Substitutions in a nanobody directed at a Paenibacillus immunity protein

The target is an Immunity protein 63 domain-containing protein from Paenibacillus.

Target sequence: MIYHANQIIEKITTLLQKTTIYDQQHHMKWVRAPFFDQEPFELSPYVQITDEGYVLQMYERNVQMLNKLTTDVDDVVYWILEDTIQLILHTDRLQRQQDSSYTARDEISIEEQANQAFSEIGGIYEQWHHQHRRSTLETP

Starting nanobody, numbered sequentially rather than by an antibody scheme: QVQLQESGGGLVQAGGSLRLSCAASGSSYRIQFMGWYRQAPGKQREFVAISGLYEDFYAGSVKGRFTISRDNAKNTVYLQMNSLEPEDTAVYYCNVATPGKEYWGQGTQVTVSA

Co-folded model of the target and the binder:
């Protein structure tokens, strides 16, 4: 069974809403970008949905750096969770540095904050995060 | 493994300009954030400017004087530093973030004489 982009996005946002770091108003666009952006940043995640499954893609200077087919929608969900959580955490830290704001979060590494976000999500996505499955998925 | 090539530091008089460059190579992962931190003698390393995917971020002390820009096709970040002041004297470190990992350059000295 092949899910539509909006079904996958809804699952991802439902999982992200379990975390303390997610704000739908500000972060939803980053969850959607891999499925709908026409001009992605270099090496950005891009997901093509086909009759055969989900194609995980990344490009650099018009060179395809990743083109991996999976039939497991959970690979897609996990891949986008990893990317989105990193983007949220780094952006939030930079905004606080720019605004000269300090929080207890700034005393915790990005890696530790990511671990906490995945523990709030739980399930296979937490397990895969601790197993570093992102590296496996991004190996051509 | 990301490899960083920094350039553009040096000695300049107050009011002058410098342009720093940092080219990243060897990454098979998306470079989400690229930019610069600096460290003056006897001080902690501090944020200067970072180019993100959707917006750029500046420390208050450099806003309006420094401009960060990014050439994603070359994985290169530039810092145009105008209206330099002696207080800008520091070692400037390139910082590059990929998912789950950060990389730091060796640093380049910027010295602003009065």
């Amino acid at each position: 069974m092949i899910y539509h982009a909006n079904q996958i996005i809804e699952k991802i946002t439902t999982l992200l809403q379990k975390t303390t770091i997610y704000d739908q108003q500000h972060h939803m666009k980053w969850v959607r970008a891999p499925f709908f952006d026409q001009e992605p940043f270099e090496l950005s995640p891009y997901v093509q949905i086909t009759d055969e499954g989900y194609v995980l893609q990344m490009y650099e200077r018009n060179v395809q750096m990743l083109n991996k087919l999976t039939t497991d929608v959970d690979d897609v969900v996990y891949w986008i969770l990893e990317d989105t959580i990193q983007l949220i955490l780094h952006t939030d830290r930079l905004q606080r540095q720019q605004d000269s704001s300090y929080t207890a979060r700034d005393e915790i590494s990005i890696e530790e904050q990511a671990n906490q976000a995945f523990s709030e999500i739980g399930g296979i996505y937490e397990q895969w995060h601790h197993q570093h499955r992102r590296s496996t998925l991004e190996t051509p | 493994q990301v490899q960083l090539q920094e350039s553009g530091g040096g000695l300049v008089q107050a009011g002058g300009s410098l342009r720093l460059s940092c080219a990243a190579s060897g990454s098979s992962y998306r470079i989400q954030f690229m930019g610069w931190y600096r460290q003056a003698p006897g001080k902690q390393r501090e944020f200067v400017a970072i180019s993100g995917l959707y917006e750029d971020f500046y420390a208050g002390s450099v806003k309006g004087r420094f401009t960060i820009s990014r050439d994603n096709a070359k994985n290169t970040v530039y810092l145009q530093m105008n209206s330099l002041e002696p207080e800008d004297t520091a070692v400037y470190y390139c910082n590059v973030a990929t998912p789950g990992k950060e990389y730091w350059g060796q640093g380049t000295q910027v010295t602003v004489s009065a």

All structures and binding effects described here are computed predictions, and none has been measured.

1. According to the model, combining p.Ile50Leu in CDR2 with p.Gly100Asp in CDR3 likely diminishes binding greatly. In the starting nanobody, Ile50 rests against target Leu94, and the backbone of Gly100 forms a hydrogen bond with target Gln86. The variant cannot be placed on the target with confidence, so its contacts are unknown. Leucine branches differently from isoleucine, while aspartate adds charge and restricts a flexible backbone, and either could be responsible. The starting sequence remains the working design.

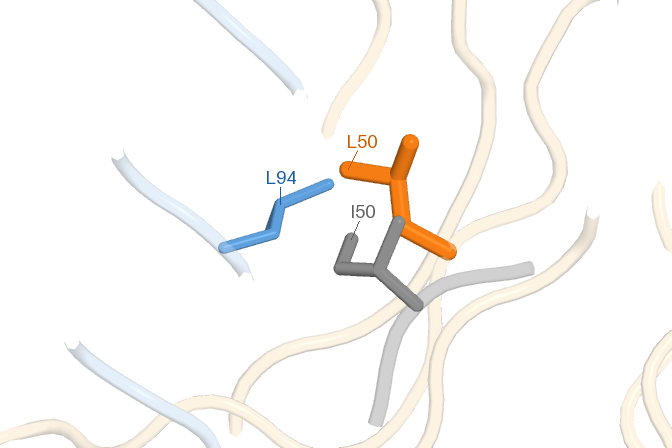
The p.Ile50Leu site beside target Leu94, with the old side chain in gray, the new one in orange and target residues in blue. Each close-up shows one of several predicted models, with close polar atoms joined by dashes; the description keeps to bonds found in a majority of the models.

2. The p.Ile50Trp variant, set against the working design, is predicted to be a weaker binder. Again the model finds no reliable arrangement for the complex. Tryptophan is hydrophobic but much larger than isoleucine, and it may not fit the space beside the target helix that carries Leu94. The nanobody keeps Ile50.

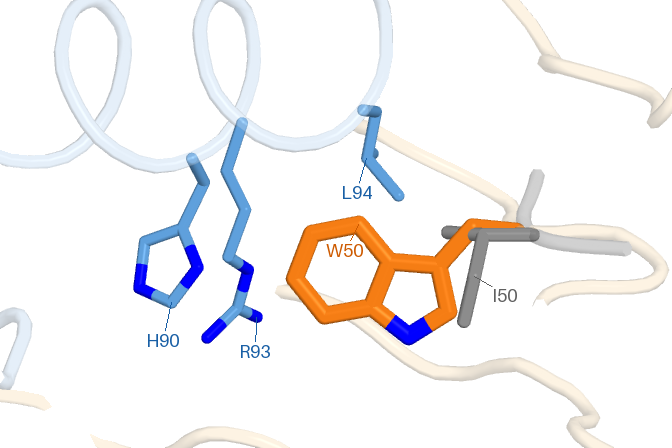
The p.Ile50Trp substitution with target His90, Arg93 and Leu94.

3. With p.Leu53Ala in CDR2, predicted binding is probably tighter than in the working design. Leu53 lies against both Phe41, in a target loop, and Leu87, on the target helix, whereas alanine reaches only Phe41. Elsewhere, nanobody Asn72, Ala73 and Glu102 lose their packing against target Glu42, Arg61 and His90, respectively. These losses do not explain the gain, although a smaller side chain may let CDR2 settle with less strain. This variant becomes the working design.

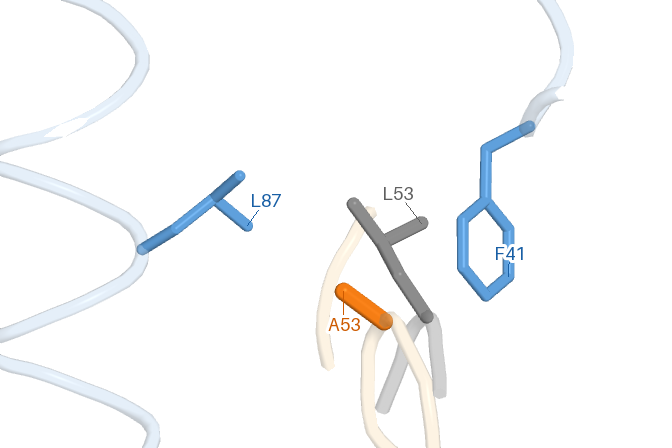
The p.Leu53Ala substitution with target Phe41 and Leu87.

4. The model indicates that p.Phe33Leu in CDR1 likely reduces binding sharply. The ring of Phe33 lies against target His90 and Leu94, but with leucine there is no dependable model of the complex. A branched side chain may sit more awkwardly against this helix than a flat ring does, though no contacts are available to confirm it. The substitution is discarded.

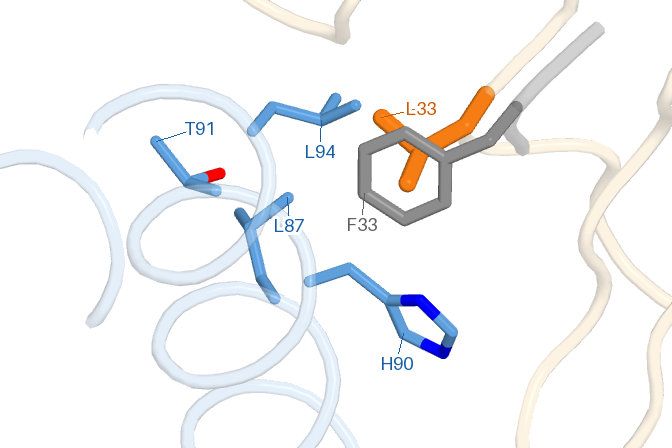
The p.Phe33Leu substitution with target Leu87, His90, Thr91 and Leu94.

5. The variant carrying p.Gln32Tyr in CDR1 and p.Pro99Arg in CDR3 is a stronger predicted binder than the working design. Gln32 only grazes target Asp83 and Leu87. Tyrosine packs against both, as well as Gln86 and His90, and hydrogen-bonds to Asp83 and Arg134, so its ring and polar tip both find partners. Arg99 keeps proline's contact with target Arg134 and adds a hydrogen bond to Ser135 and a salt bridge to Glu138, at the price of bringing two positive charges together.

Nearby, nanobody Arg30 gains packing against target Ser44, Asp83 and Leu87, while nanobody Phe57 loses touch with target Thr91. This comparison cannot divide the benefit between the two substitutions, and both enter the working design.

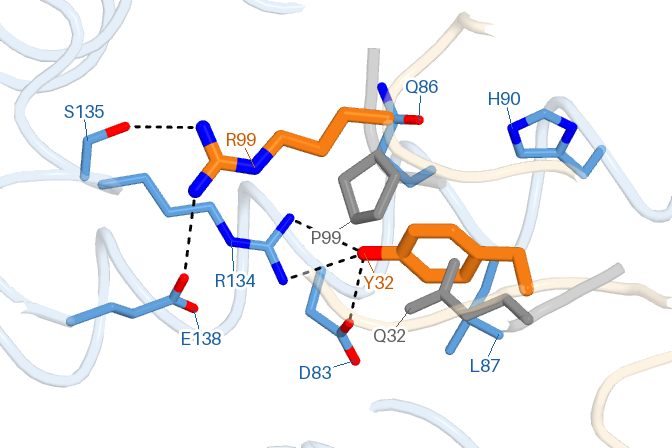
The p.Gln32Tyr and p.Pro99Arg substitutions with target Asp83, Gln86, Leu87, His90, Arg134, Ser135 and Glu138.

6. For p.Tyr54Trp in CDR2, modelled binding is probably indistinguishable from that of the working design. Tyr54 contacts target Trp30 and Leu87. The larger ring stays against Trp30 but exchanges Leu87 for target Lys29 and Ala33, and nanobody Arg30 loses contact with target Phe41. One patch of packing apparently replaces another for no net benefit, and Tyr54 stays.

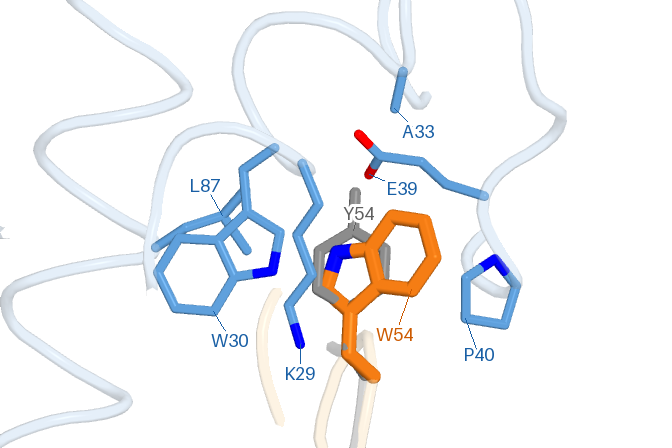
The p.Tyr54Trp substitution with target Lys29, Trp30, Ala33 and Leu87.

7. From what the model says, the CDR2 pair p.Gly52Met and p.Tyr54Arg likely diminishes binding. Gly52 has no consistent partner, whereas methionine reaches target Leu87, His90, Thr91 and Leu94. Arg54 gives up tyrosine's packing against target Trp30 and Leu87 for a salt bridge to Glu39, and nanobody Arg30 again parts from target Phe41. The new contacts may fail to repay crowding at position 52, the loss of the ring at position 54, or both. Neither substitution is kept.

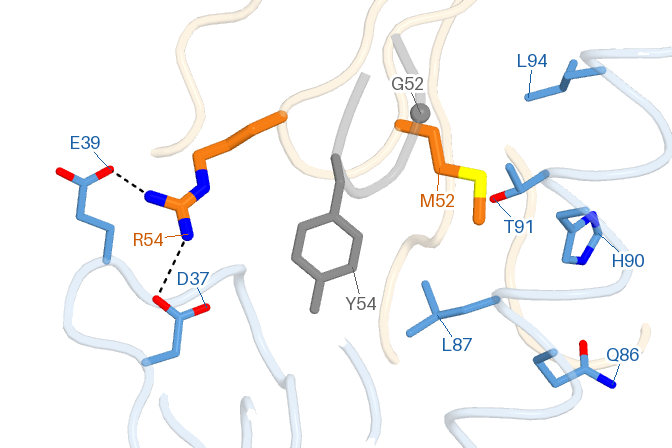
The p.Gly52Met and p.Tyr54Arg substitutions with target Glu39, Leu87, His90, Thr91 and Leu94.

8. The p.Phe33Ser variant, compared with the working design, is predicted to be a much stronger binder. Serine gives up the ring's packing against target His90 and Leu94 and merely brushes Leu94. Nanobody Asn72 regains contact with target Glu42, while nanobody Arg30 loses target Leu87. These contacts alone do not account for so large a gain.

Since leucine does badly at this CDR1 position, trimming the ring is evidently not enough. The site may need a much smaller or more polar residue for the surrounding loops to seat well. Ser33 joins the working design.

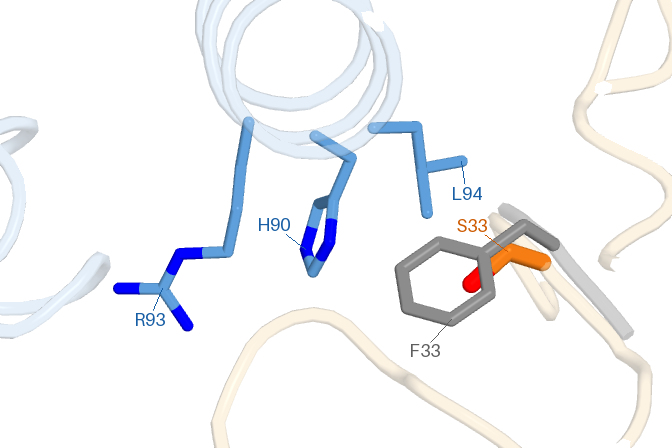
The p.Phe33Ser substitution with target His90, Arg93 and Leu94.

9. With p.Arg30Lys in CDR1, the prediction is for binding probably equal to that of the working design. Arg30 packs against target Leu43, Ser44 and Asp83 and forms a salt bridge with Asp83. Lysine preserves all of this, adding a salt bridge to Glu39, a hydrogen bond to Ser44 and packing against Phe41. In the framework, nanobody Arg70 and Asn72 gain contacts with target Phe41 and the Pro40 backbone, but nanobody Tyr54 loses target Leu87. Either long, positive side chain seems to serve, and Arg30 is retained.

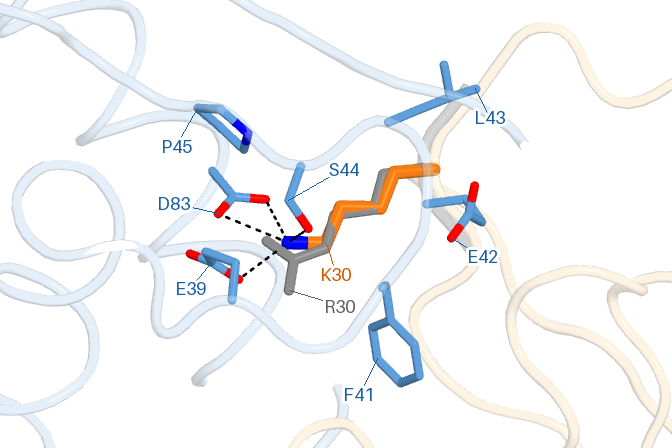
The p.Arg30Lys substitution with target Glu39, Phe41, Leu43, Ser44 and Asp83.

10. In the model, p.Gly52Tyr in CDR2 likely weakens binding severely. Glycine makes only marginal contact with target Leu94, and tyrosine packs against it, so the contacts do not explain the loss. The loop may need glycine's backbone freedom or lack room for a large side chain, which would also fit the methionine result in variant 7. Gly52 remains.

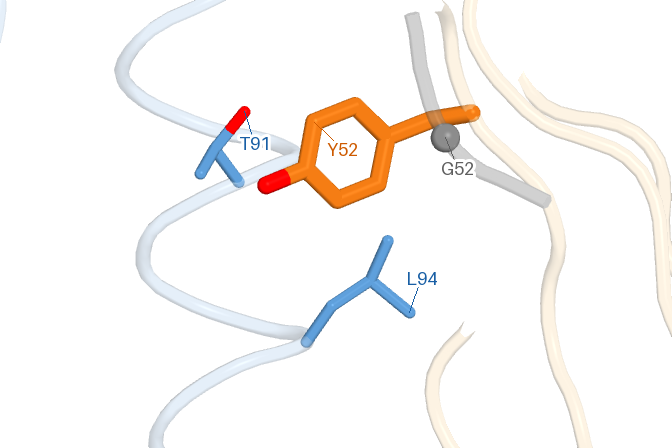
The p.Gly52Tyr substitution with target Thr91 and Leu94.

11. The p.Tyr54His variant, set against the working design, is predicted to be an equivalent binder. Histidine keeps this CDR2 position against target Trp30, adds a hydrogen bond to it, and contacts target Phe41 in place of Leu87. Three different aromatic rings now give similar results, suggesting that a ring beside Trp30 matters more than its exact size. The working design keeps Tyr54.

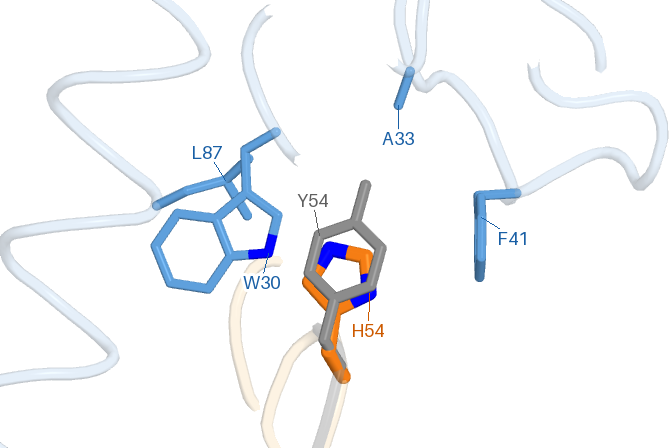
The p.Tyr54His substitution with target Trp30, Ala33, Phe41 and Leu87.

12. For p.Arg30Glu in CDR1, computed binding is probably far looser than in the working design. Reversing the charge removes the salt bridge to target Asp83 and the packing against Leu43, Ser44 and Asp83. Glutamate pairs instead with target Arg134, where it lies close to the similarly charged Glu138. Nanobody Tyr32 and Arg99 also lose their hydrogen bonds to target Arg134 and Ser135, respectively. Given that lysine is tolerated, the site appears to need a positive charge facing Asp83. The substitution is rejected.

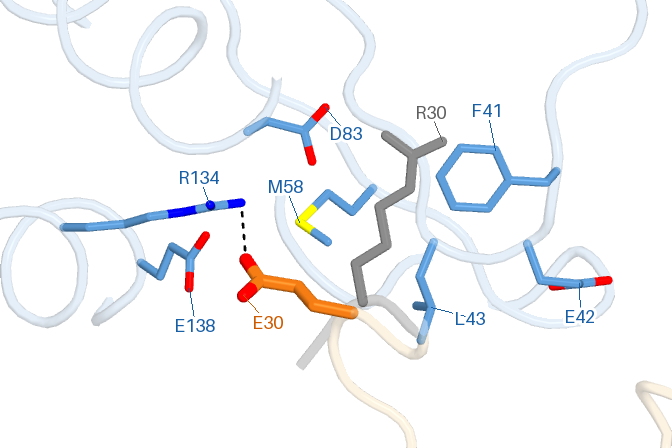
The p.Arg30Glu substitution with target Leu43, Asp83, Arg134 and Glu138.

13. The model suggests that p.Phe57Tyr in CDR2 together with p.Arg99Pro in CDR3 likely has no effect on binding. Tyrosine covers the same target residues as phenylalanine: Leu94, Gln95 and Gln98. Proline still touches target Arg134 but gives up arginine's contacts with Gln86, Ser135 and Glu138, while nanobody Tyr29 picks up a hydrogen bond to Ser135. Removing the repulsion from Arg134 may offset the lost salt bridge, although the two substitutions could also mask each other. Neither is adopted.

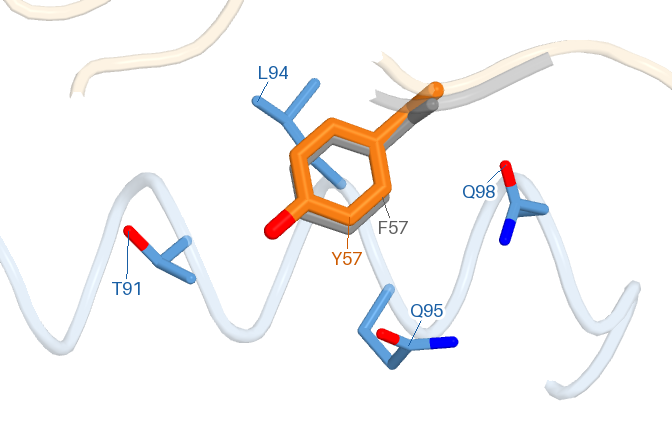
The p.Phe57Tyr substitution with target Thr91, Leu94, Gln95 and Gln98.

14. The variant with p.Tyr32Phe in CDR1 and p.Tyr58Met in CDR2 is a weaker predicted binder than the working design. Phe32 still packs against target Gln86, Leu87 and His90, but without a hydroxyl it cannot hydrogen-bond to Asp83 or Arg134. Met58 preserves the backbone hydrogen bond to target Gln98. Nanobody Asn72 and Arg99 also lose their links to target Glu42 and Ser135, respectively. The missing hydroxyl is a plausible cause, but a contribution from position 58 cannot be excluded. Both tyrosines stay.

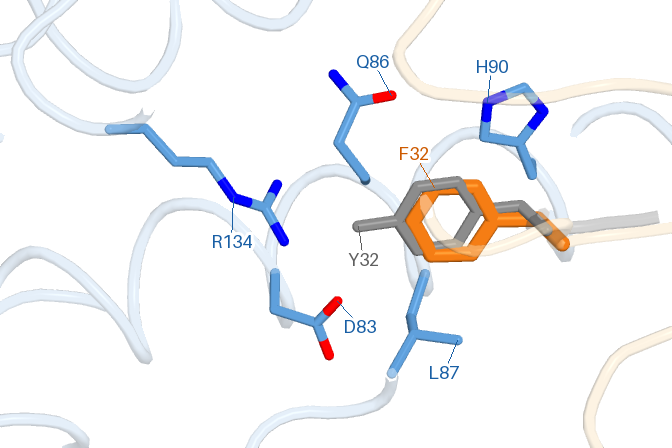
The p.Tyr32Phe substitution with target Asp83, Gln86, Leu87, His90 and Arg134.

15. With p.Tyr29Val in CDR1 and p.Arg99Ser in CDR3, modelled binding is probably indistinguishable from that of the working design. Tyr29 only skims target Leu43, Ser135 and Glu138, and valine skims Leu43 and Glu138. Serine keeps arginine's contact with target Gln86 but drops those with Arg134, Ser135 and Glu138. Arg99 has now been replaced in two variants without apparent cost, which suggests, without proving, that Tyr32 supplies most of the gain in variant 5. The working design is unchanged.

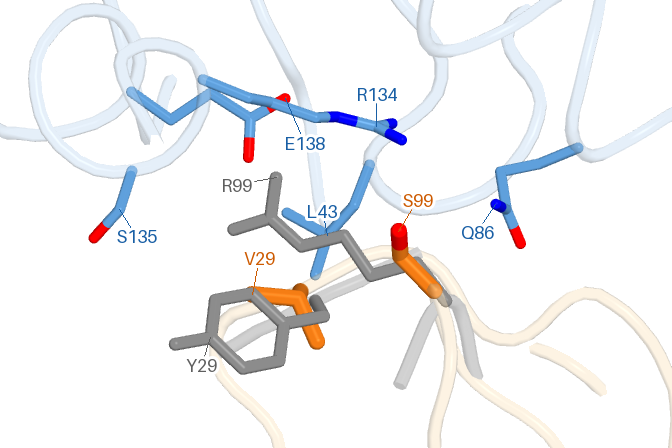
The p.Tyr29Val and p.Arg99Ser substitutions with target Leu43, Gln86, Arg134, Ser135 and Glu138.

16. According to the model, p.Phe57Leu in CDR2 likely diminishes binding greatly. Leucine touches the same target residues as phenylalanine, Leu94, Gln95 and Gln98, so the identity of its partners does not explain the result. A broad, flat ring may cover this stretch of helix better than a branched chain, consistent with the tolerance of tyrosine in variant 13. Phe57 is retained.

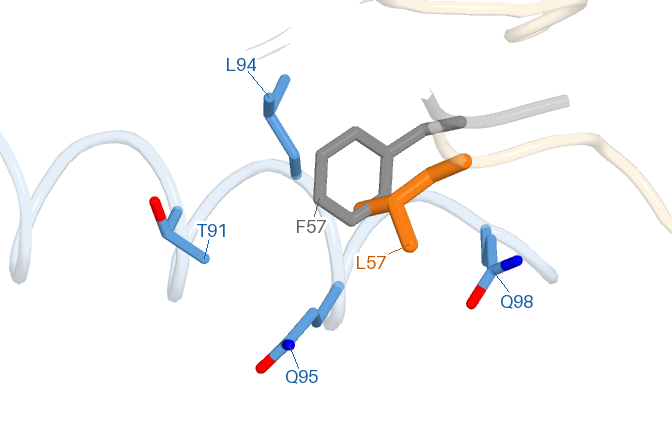
The p.Phe57Leu substitution with target Thr91, Leu94, Gln95 and Gln98.

17. The variant combining p.Ser33Phe in CDR1 with p.Tyr58Phe in CDR2 is predicted to be a much weaker binder than the working design. The restored Phe33 packs against target His90 and Leu94 again, and Phe58 keeps the backbone hydrogen bond to target Gln98. Nanobody Arg30 regains target Leu87, while nanobody Arg99 loses target Gln86. Variant 8 isolates the opposite exchange at position 33 and shows a large gain, so the returning ring probably explains much of this loss. The effect of Phe58 alone is unknown, and neither substitution is kept.

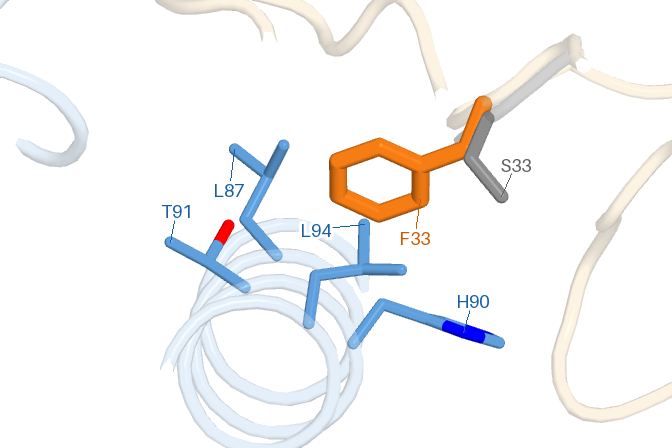
The p.Ser33Phe substitution with target Leu87, His90, Thr91 and Leu94.

The best design overall is variant 8, which carries p.Gln32Tyr, p.Phe33Ser, p.Leu53Ala and p.Pro99Arg. It is predicted to bind far better than the starting nanobody, and its interface is modelled with confidence.

Final sequence: QVQLQESGGGLVQAGGSLRLSCAASGSSYRIYSMGWYRQAPGKQREFVAISGAYEDFYAGSVKGRFTISRDNAKNTVYLQMNSLEPEDTAVYYCNVATRGKEYWGQGTQVTVSA

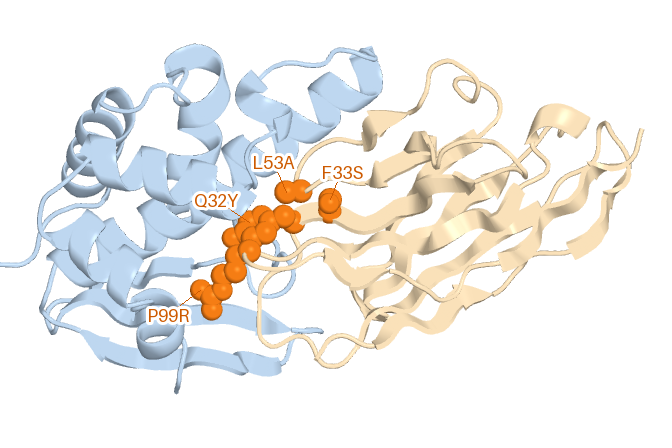
The whole final complex, with the target in pale blue, the nanobody in pale orange and the side chains that differ from the start as orange spheres.

The predictions favor a binder that lies along the target helix from Asp83 to Gln98. At the Asp83 end, they favor arginine or lysine at nanobody position 30, and tyrosine at position 32, whose ring meets target Gln86, Leu87 and His90 while its hydroxyl bridges Asp83 and Arg134. At the other end, they favor an aromatic ring at position 57 over target Leu94, Gln95 and Gln98, with Ile50 against Leu94. Nanobody Tyr37 and Phe47 against target Gln97, and Glu102 paired with target Arg93, also contribute contacts but are not varied.

Between these anchors, the predictions favor small residues: Ser33, Gly52 and Ala53. Position 54 accepts tyrosine, tryptophan or histidine beside target Trp30, and positions 29 and 99 appear permissive. The choices to avoid are a negative charge at position 30, phenylalanine or leucine at 33, tryptophan at 50, a bulky side chain at 52 and leucine at 57. Against this target, a side chain that adds contacts does not necessarily improve predicted binding, and leaving room along the helix is often the better choice.